# Replacing side chains in a minibinder against a Pseudomonas bacteriophage protein

A loop glutamate stood out on the target, a bacteriophage protein from Pseudomonas, because the starting 66-residue minibinder surrounded it with arginines and aromatic rings. All structures and binding changes described here were computed from modelled complexes, and none was measured.

Target sequence: MANPAPTLNVPTSGSPLLAEVNISALDGPLLLTIPDAARLPPEGRVYAILGDPEDPELTGDEIPVGRYVAPPPPAEPDEGDYQQDKNLKVEISRAQLQKFAGRTVELRYQGMGESGLSHDSDPILLKIE

Starting binder: VAGLSPDEMFRYLRKLMAKYERLARKGVPGAREKYLQARRAYEDYARDAVREMRRINPNYQRWKFQ

Co-folded model of the target and the binder:
Amino acid sequence: MANPAPTLNVPTSGSPLLAEVNISALDGPLLLTIPDAARLPPEGRVYAILGDPEDPELTGDEIPVGRYVAPPPPAEPDEGDYQQDKNLKVEISRAQLQKFAGRTVELRYQGMGESGLSHDSDPILLKIE
Amino acid sequence: VAGLSPDEMFRYLRKLMAKYERLARKGVPGAREKYLQARRAYEDYARDAVREMRRINPNYQRWKFQ
Repeated sequence: MANPAPTLNVPTSGSPLLAEVNISALDGPLLLTIPDAARLPPEGRVYAILGDPEDPELTGDEIPVGRYVAPPPPAEPDEGDYQQDKNLKVEISRAQLQKFAGRTVELRYQGMGESGLSHDSDPILLKIE
Repeated sequence: VAGLSPDEMFRYLRKLMAKYERLARKGVPGAREKYLQARRAYEDYARDAVREMRRINPNYQRWKFQ
């Protein structure tokens, strides 16, 4: 089951989706915005990946997918649950992108919880210059 | 009834353990036994998940919970 592709801070178009990144022109990191419709393990972490989702060539910095939300009293603290945060954003730094200069690779976000099984998005073909 | 994903199952079992641990601390009759049953279910599920995934990928590791 795949999650919808991220949106990027660079133009993305076409079918299949393609984005071109000129590293020298990029102001800061490549930023992926994770659609709120994505379903990721809310107790886990999410990050960007480049390459094969079963063996990524790069994993970006992780952020929490969500947080534990306790119910208001008189409910007990263990009666809450994890909730996925909205408007999640993950990054690939310019330094990380530099290692892929001249290549076109698949870009996704990937979530992971306790099971260790990946929850991958649909890809964007990322042409890195 | 829809089945739970592996991540959903781990979360469910941990929540169940937390509930019965609390009730056992309050002295609710039977709660300690239910806690032990939930803990065993968690341990069995984790063991079975590792065994099954290592059949496919011998280097598979469950993400360690911190």

That glutamate, target Glu114, formed salt bridges with binder Arg14 and Arg62, hydrogen-bonded to Tyr42 and lay against Phe10 and Trp63. On the binder's first helix, Asp7 hydrogen-bonded to the target's Glu114 backbone, Ser115 and His119. Further along, binder Arg11 paired with target Glu43 and Asp81, Arg22 with target Asp78, and Lys26 with target Glu76.

Each mutant was built from the best design so far, called the template, and compared with it.

## Ser5→Asp/Lys26→Arg/Val50→Asp/Asn57→His

Predicted binding was essentially unchanged by Ser5→Asp/Lys26→Arg/Val50→Asp/Asn57→His. Arg26 kept the lysine's positive charge and its salt bridge to target Glu76. Asp5 now grazed target His119 and His57 rested on target Glu54, while position 50 still had no stable partner. The added contacts brought no net benefit, and the starting design remained the template.

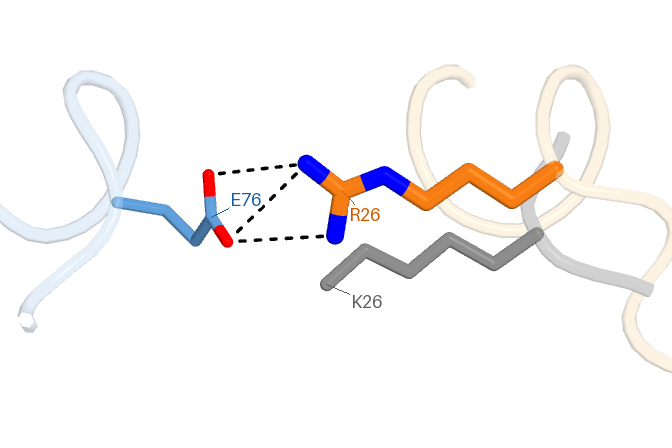
Lys26→Arg beside target Glu76, with the old side chain gray, the new one orange and the target blue. Here and below, any dashes link polar atoms that lie close in one sampled model; the text follows the consensus of the predictions, so the two can differ.

## Val1→Pro/Ala49→His

The Val1→Pro/Ala49→His mutant was predicted to bind better. Ala49, on the second helix, had made no lasting contact, whereas histidine lay against target Ser115 and Leu117 and hydrogen-bonded to the Ser115 backbone. Position 1 stayed clear of the target, so the polar ring at 49 was the likelier contributor, although it was not tested alone. Both replacements entered the template.

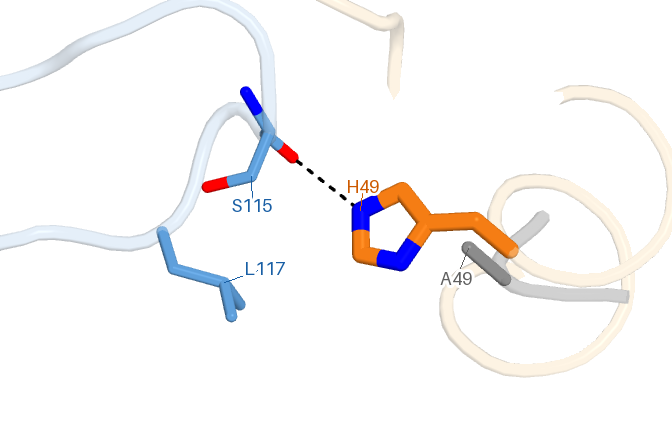
Ala49→His with target Ser115 and Leu117.

## Lys15→Asn/Phe65→His

Lys15→Asn/Phe65→His reduced predicted binding. On the first helix, Lys15 had reached target Glu79 and the Gly80 backbone, while the shorter, neutral asparagine hydrogen-bonded to target Asp81 instead. In the binder's tail, Phe65 had covered target Glu43, Gly113 and Glu114, but histidine found no stable contact. Losing either the charge or the ring's packing could have been responsible, and neither replacement was kept.

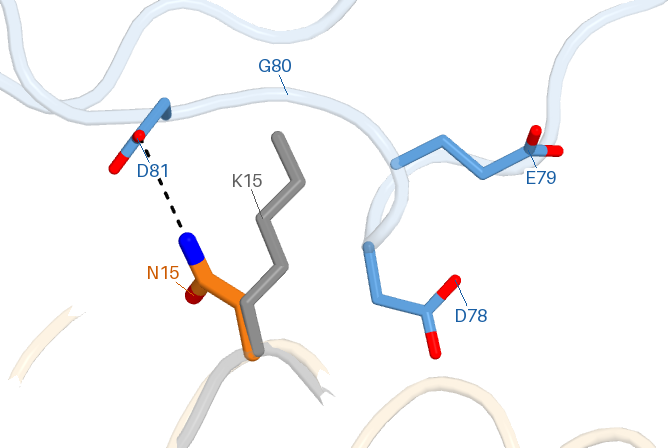
Lys15→Asn with target Asp78, Glu79, Gly80 and Asp81.

## Asp7→His/Phe65→Val

With Asp7→His/Phe65→Val, the design was far less likely to bind, by the model. It could not be placed reliably on the target, leaving only the old contacts as clues. A small carboxylate like that of binder Asp7 is well suited to accepting hydrogen bonds from a loop backbone, and a bulkier histidine probably could not reproduce them. Valine also offered less packing surface than Phe65.

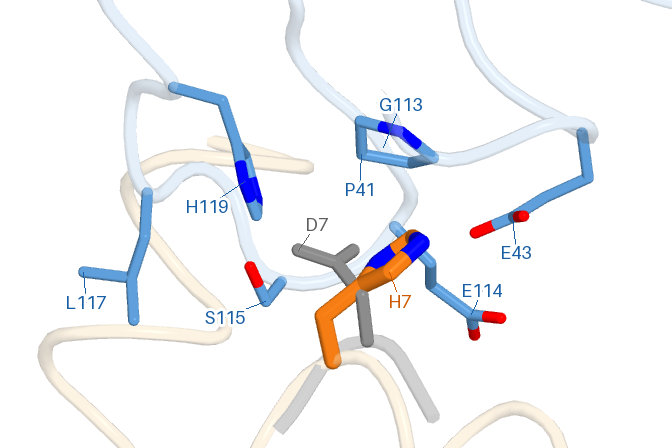
Asp7→His laid onto the template's pose, with target Pro41, Glu43, Gly113, Glu114, Ser115, Leu117 and His119.

## Phe10→Ala/Arg14→Leu

Phe10→Ala/Arg14→Leu was computed to be highly unfavorable, and no dependable complex emerged. These binder positions sat one helical turn apart, facing the same target loop. Alanine removed the ring that had lain over target Glu114 and Ser115, while leucine removed a charge that had paired with Glu114. Either loss might have sufficed.

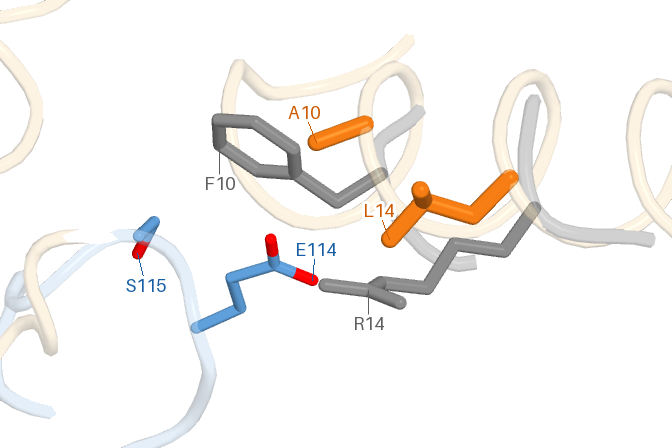
Phe10→Ala/Arg14→Leu overlaid on the template's pose, beside target Glu114 and Ser115.

## Val50→Phe/Asn57→Ser

Predicted binding improved with Val50→Phe/Asn57→Ser. On the second helix, Val50 had made no stable contact, but the larger phenylalanine reached target Ser115. Neither asparagine nor serine at binder position 57 engaged the target. The new ring plausibly outweighed the packing lost between binder Asp7 and target Ser115, and between binder Arg62 and target Glu114. This mutant became the template.

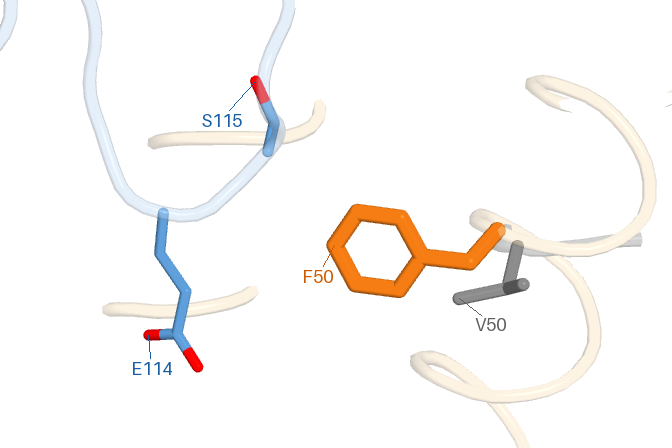
Val50→Phe with target Glu114 and Ser115.

## Phe10→Arg/Ala18→Arg

The Phe10→Arg/Ala18→Arg mutant was predicted to bind much more weakly, and its placement was uncertain. Ala18, on the first helix, had only brushed target Asp78. Extra arginines might seem to suit so acidic a surface, but they apparently could not make up for the flat ring lost from target Glu114 and Ser115.

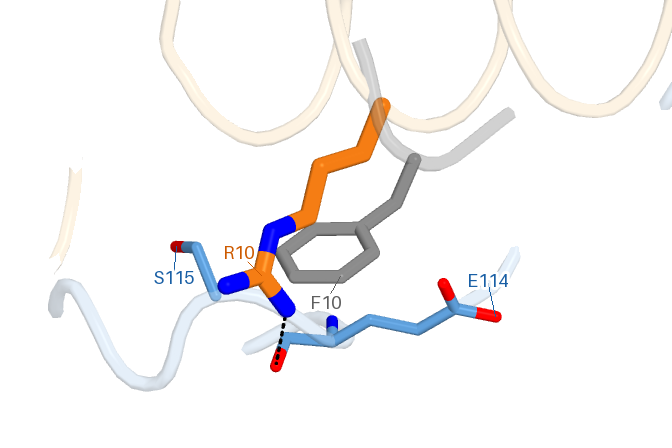
Phe10→Arg with target Glu114 and Ser115.

## Phe10→Pro/Arg11→Trp/His49→Phe/Phe65→Glu

Phe10→Pro/Arg11→Trp/His49→Phe/Phe65→Glu greatly reduced predicted binding. No trustworthy arrangement was found, and several causes were plausible. Proline tends to disrupt helices, tryptophan could not keep the salt bridge to target Glu43, and phenylalanine lacked the nitrogen needed to bond to the target's Ser115 backbone. Glutamate at 65 put an acid where a ring had covered target Gly44, Arg45 and Met112 through Glu114.

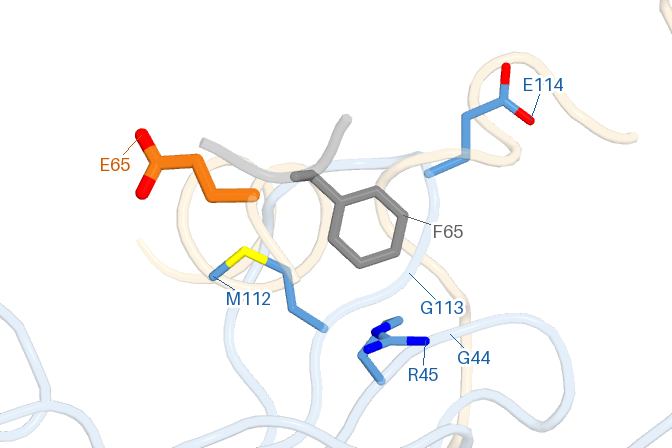
Phe65→Glu laid onto the template's pose, with target Gly44, Arg45, Met112, Gly113 and Glu114.

## Phe10→His/Phe65→Ser

By the model, Phe10→His/Phe65→Ser was much less likely to bind, with no well-defined position on the target. Both binder phenylalanines had touched target Glu114 and its neighbors. Smaller, more polar side chains probably buried that surface less effectively, even though histidine retained a ring.

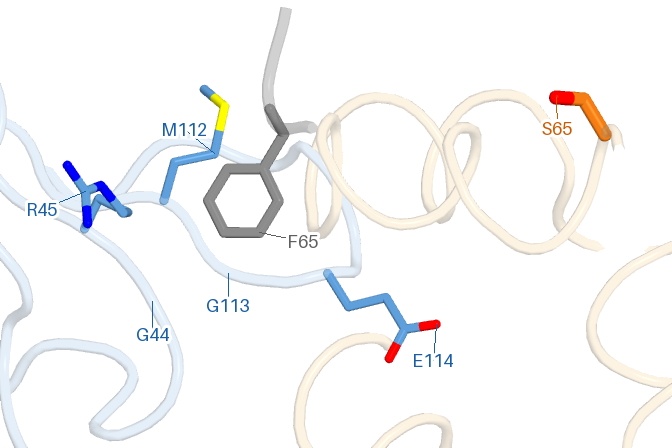
Phe65→Ser overlaid on the template's pose, near target Gly44, Arg45 and Met112 through Glu114.

## Asp7→Lys/Phe10→Tyr/Arg11→Met/Tyr60→Lys

Asp7→Lys/Phe10→Tyr/Arg11→Met/Tyr60→Lys was predicted to bind far worse and gave no reliable complex. Binder Asp7 had sat near the like-charged target Glu43, but any relief from reversing its charge came at the price of its hydrogen-bond acceptors. Methionine could not form a salt bridge to Glu43, tyrosine added a hydroxyl at position 10, and the binder's loop lost the Tyr60 ring that had rested on target Gly116. These effects could not be separated.

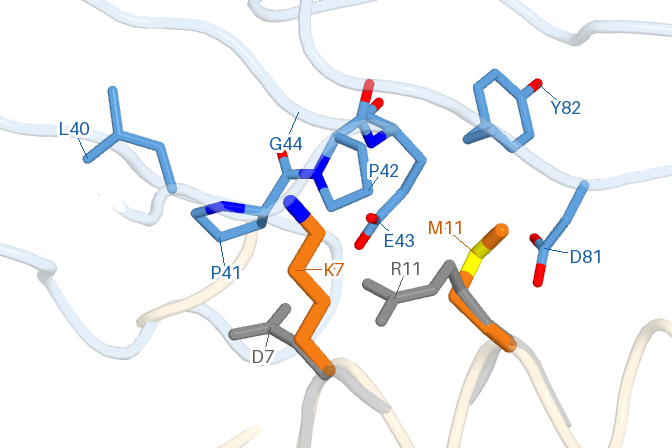
Asp7→Lys/Arg11→Met laid onto the template's pose, with target Leu40 through Gly44, Asp81 and Tyr82.

## Phe10→Glu/Lys15→Thr

Predicted binding fell sharply with Phe10→Glu/Lys15→Thr, and the model could not settle the binder in place. Glutamate at 10 would have faced target Glu114, inviting repulsion. Threonine was probably too short to keep the lysine's hydrogen bonds to the backbone of target Glu79 and Gly80.

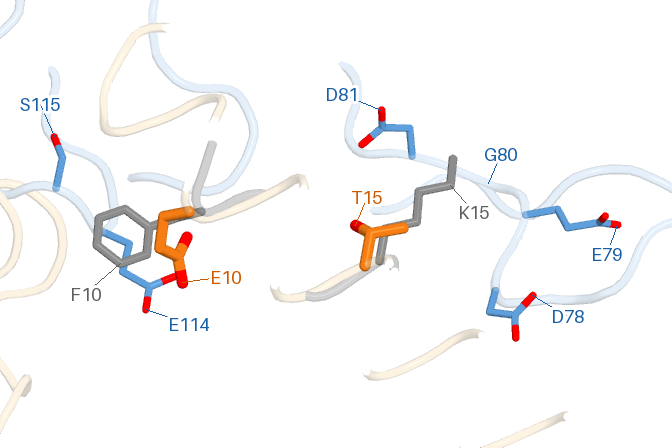
Phe10→Glu/Lys15→Thr overlaid on the template's pose, with target Asp78 through Asp81, Glu114 and Ser115.

## Lys19→Tyr/Phe50→Pro/Met53→Tyr/Phe65→Arg

The combination Lys19→Tyr/Phe50→Pro/Met53→Tyr/Phe65→Arg was computed to be strongly unfavorable, leaving the new contacts undetermined. Binder Lys19 had only skimmed target Asp78, but Phe50 had met target Ser115, and Met53 had covered target Gly116 and Leu117. Proline may have distorted that stretch of the second helix, while arginine took away the tail's broadly packed ring.

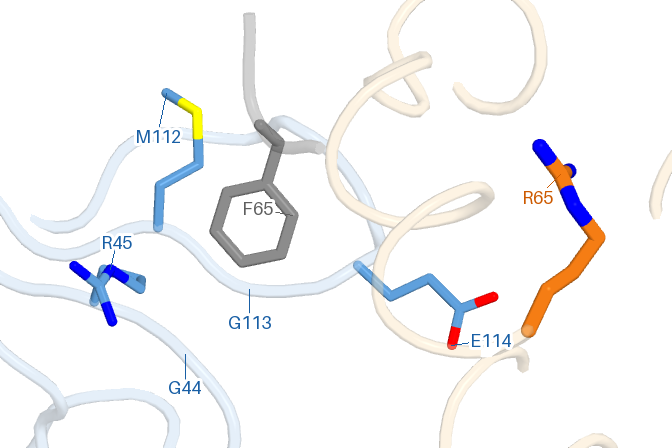
Phe65→Arg laid onto the template's pose, with target Gly44, Arg45 and Met112 through Glu114.

## Lys26→Glu/Asp48→Glu/Trp63→Arg/Lys64→Glu

The Lys26→Glu/Asp48→Glu/Trp63→Arg/Lys64→Glu mutant was predicted to bind more tightly. In this template binder Trp63 no longer had a stable contact, and arginine there gained a salt bridge to target Glu62. Binder positions 48 and 64 stayed off the interface. Glu26 exchanged a salt bridge with target Glu76 for a like-charge approach, which would normally be a cost. The new pairing may have compensated, but the contacts explained the gain only partly. All four replacements were carried forward.

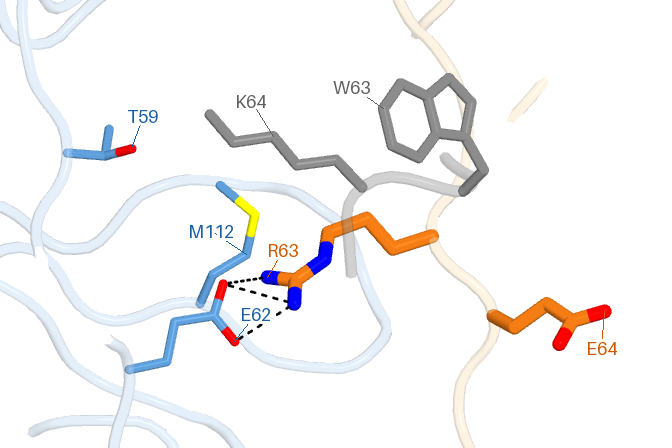
Trp63→Arg/Lys64→Glu with target Thr59, Glu62 and Met112.

## Phe10→Asn/Arg11→Leu/Arg14→His/His49→Tyr

Phe10→Asn/Arg11→Leu/Arg14→His/His49→Tyr made binding far less likely, by the model, and yielded no credible placement. The first helix lost its Phe10 ring along with the arginines that had paired with target Glu43 and Glu114. The longer tyrosine at 49 was also unlikely to match histidine's hydrogen-bond geometry at target Ser115.

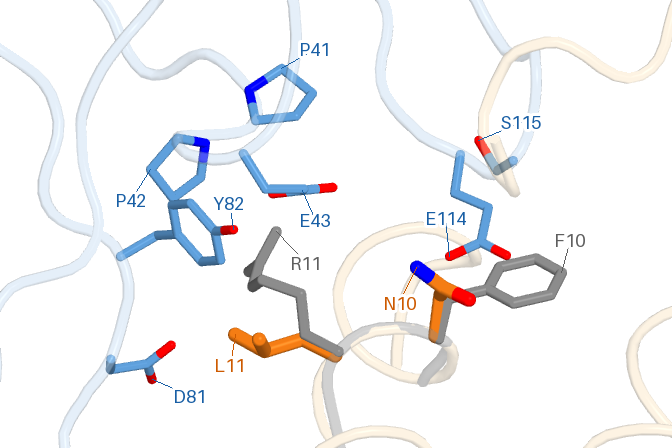
Phe10→Asn/Arg11→Leu overlaid on the template's pose, with target Pro41 through Glu43, Asp81, Tyr82, Glu114 and Ser115.

## Phe10→Leu/Tyr12→Met

Phe10→Leu/Tyr12→Met was predicted to bind much worse. Leucine still touched target Glu114 and Ser115, and binder position 12 had no stable contact before or after. Elsewhere, binder Phe65 left target Glu43 and binder Asp7 regained packing on target Ser115. These small shifts did not explain so large a drop. Leucine may have fitted less well than a flat ring, or Tyr12 may have supported the binder's own fold.

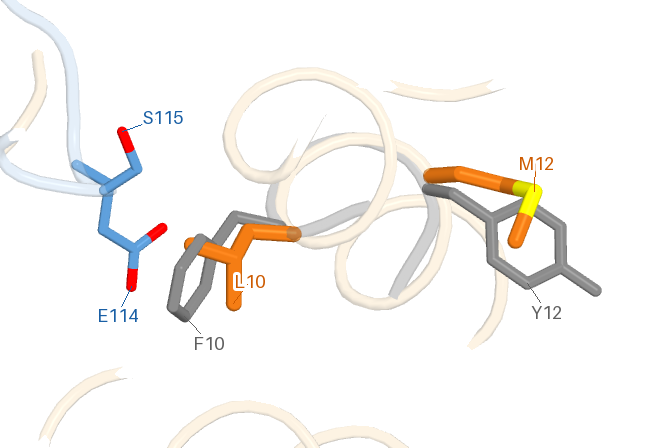
Phe10→Leu/Tyr12→Met with target Glu114 and Ser115.

## Arg32→Trp/His49→Phe/Phe50→Asp/Arg63→Trp

Predicted binding was greatly reduced by Arg32→Trp/His49→Phe/Phe50→Asp/Arg63→Trp. On the second helix, Phe49 still lay against target Ser115 and Leu117 but lacked the backbone hydrogen bond, Asp50 lost touch with Ser115, and position 32 remained off the interface. Trp63 gave up the salt bridge to target Glu62, instead packing against target Arg45 and Met112 through Glu114 and making a backbone hydrogen bond to Glu114. Since earlier templates had carried Trp63, the losses at 49 and 50 were plausible causes.

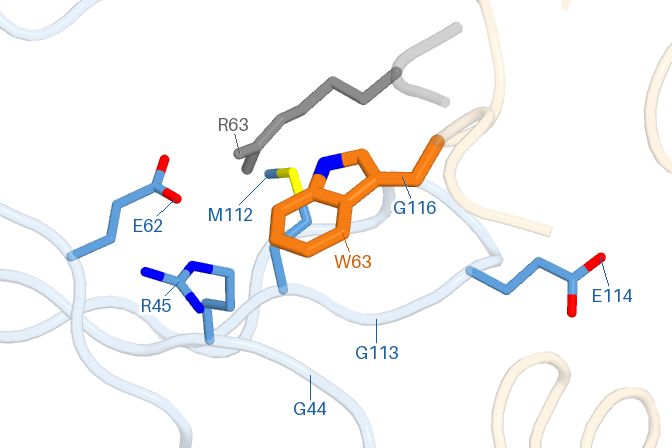
Arg63→Trp with target Gly44, Arg45, Glu62, Met112 through Glu114, and Gly116.

## Phe10→Asn/Phe65→Arg

Phe10→Asn/Phe65→Arg was computed to be very unfavorable, and no convincing complex formed. Polar side chains replaced both phenylalanines that had flanked target Glu114, probably sacrificing their packing. Any attraction between Arg65 and the target's nearby acids was apparently insufficient, and the template was retained.

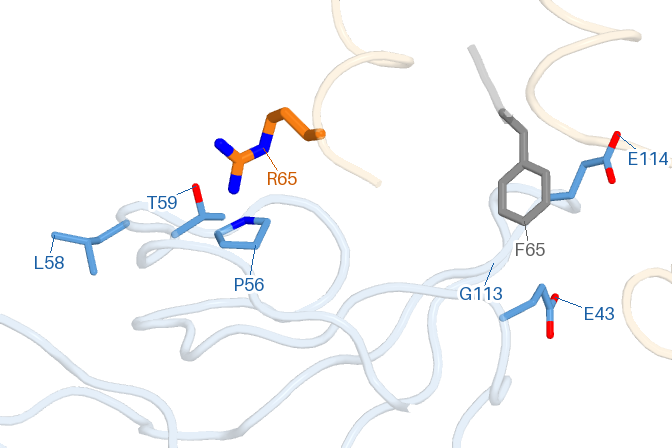
Phe65→Arg laid onto the template's pose, with target Glu43, Pro56, Leu58, Thr59, Gly113 and Glu114.

## The resulting design and the target's preferences

The best design carried Val1→Pro/Lys26→Glu/Asp48→Glu/Ala49→His/Val50→Phe/Asn57→Ser/Trp63→Arg/Lys64→Glu. It was predicted to bind far better than the starting binder, and its interface was modelled with confidence.

Final binder: PAGLSPDEMFRYLRKLMAKYERLAREGVPGAREKYLQARRAYEDYAREHFREMRRISPNYQRREFQ

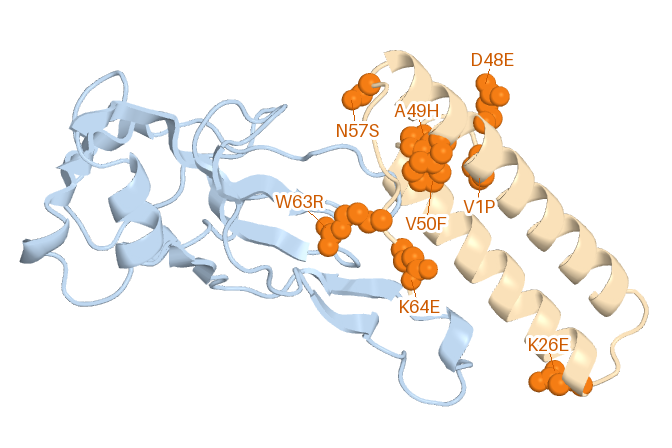
The whole final complex, with the target pale blue, the binder pale orange and side chains that differ from the start as orange spheres.

The predictions favored a binder that enclosed the target loop from Gly113 to His119. This involved a small hydrogen-bond acceptor at binder Asp7, aromatic rings at Phe10 and Phe65, and Arg14, Tyr42 and Arg62 as polar partners for target Glu114. On the second helix, gains accompanied a hydrogen-bonding ring at His49 and a large hydrophobic one at Phe50, both against target Ser115. Around this core, the long basic side chains of binder Arg11, Lys15, Arg22 and Arg63 met target Glu43, Glu79, Asp78 and Glu62, respectively, whereas a positive charge at binder position 26 was dispensable.

The predictions disfavored every mutant that replaced Phe10 or Phe65, as well as those that removed Asp7, Arg11, Arg14, Lys15 or His49 or put proline into a helix. Because these replacements always came with others, their individual costs remained inferences. Overall, the model favored keeping the core contacts intact and adding new ones from positions that had not been engaging the target.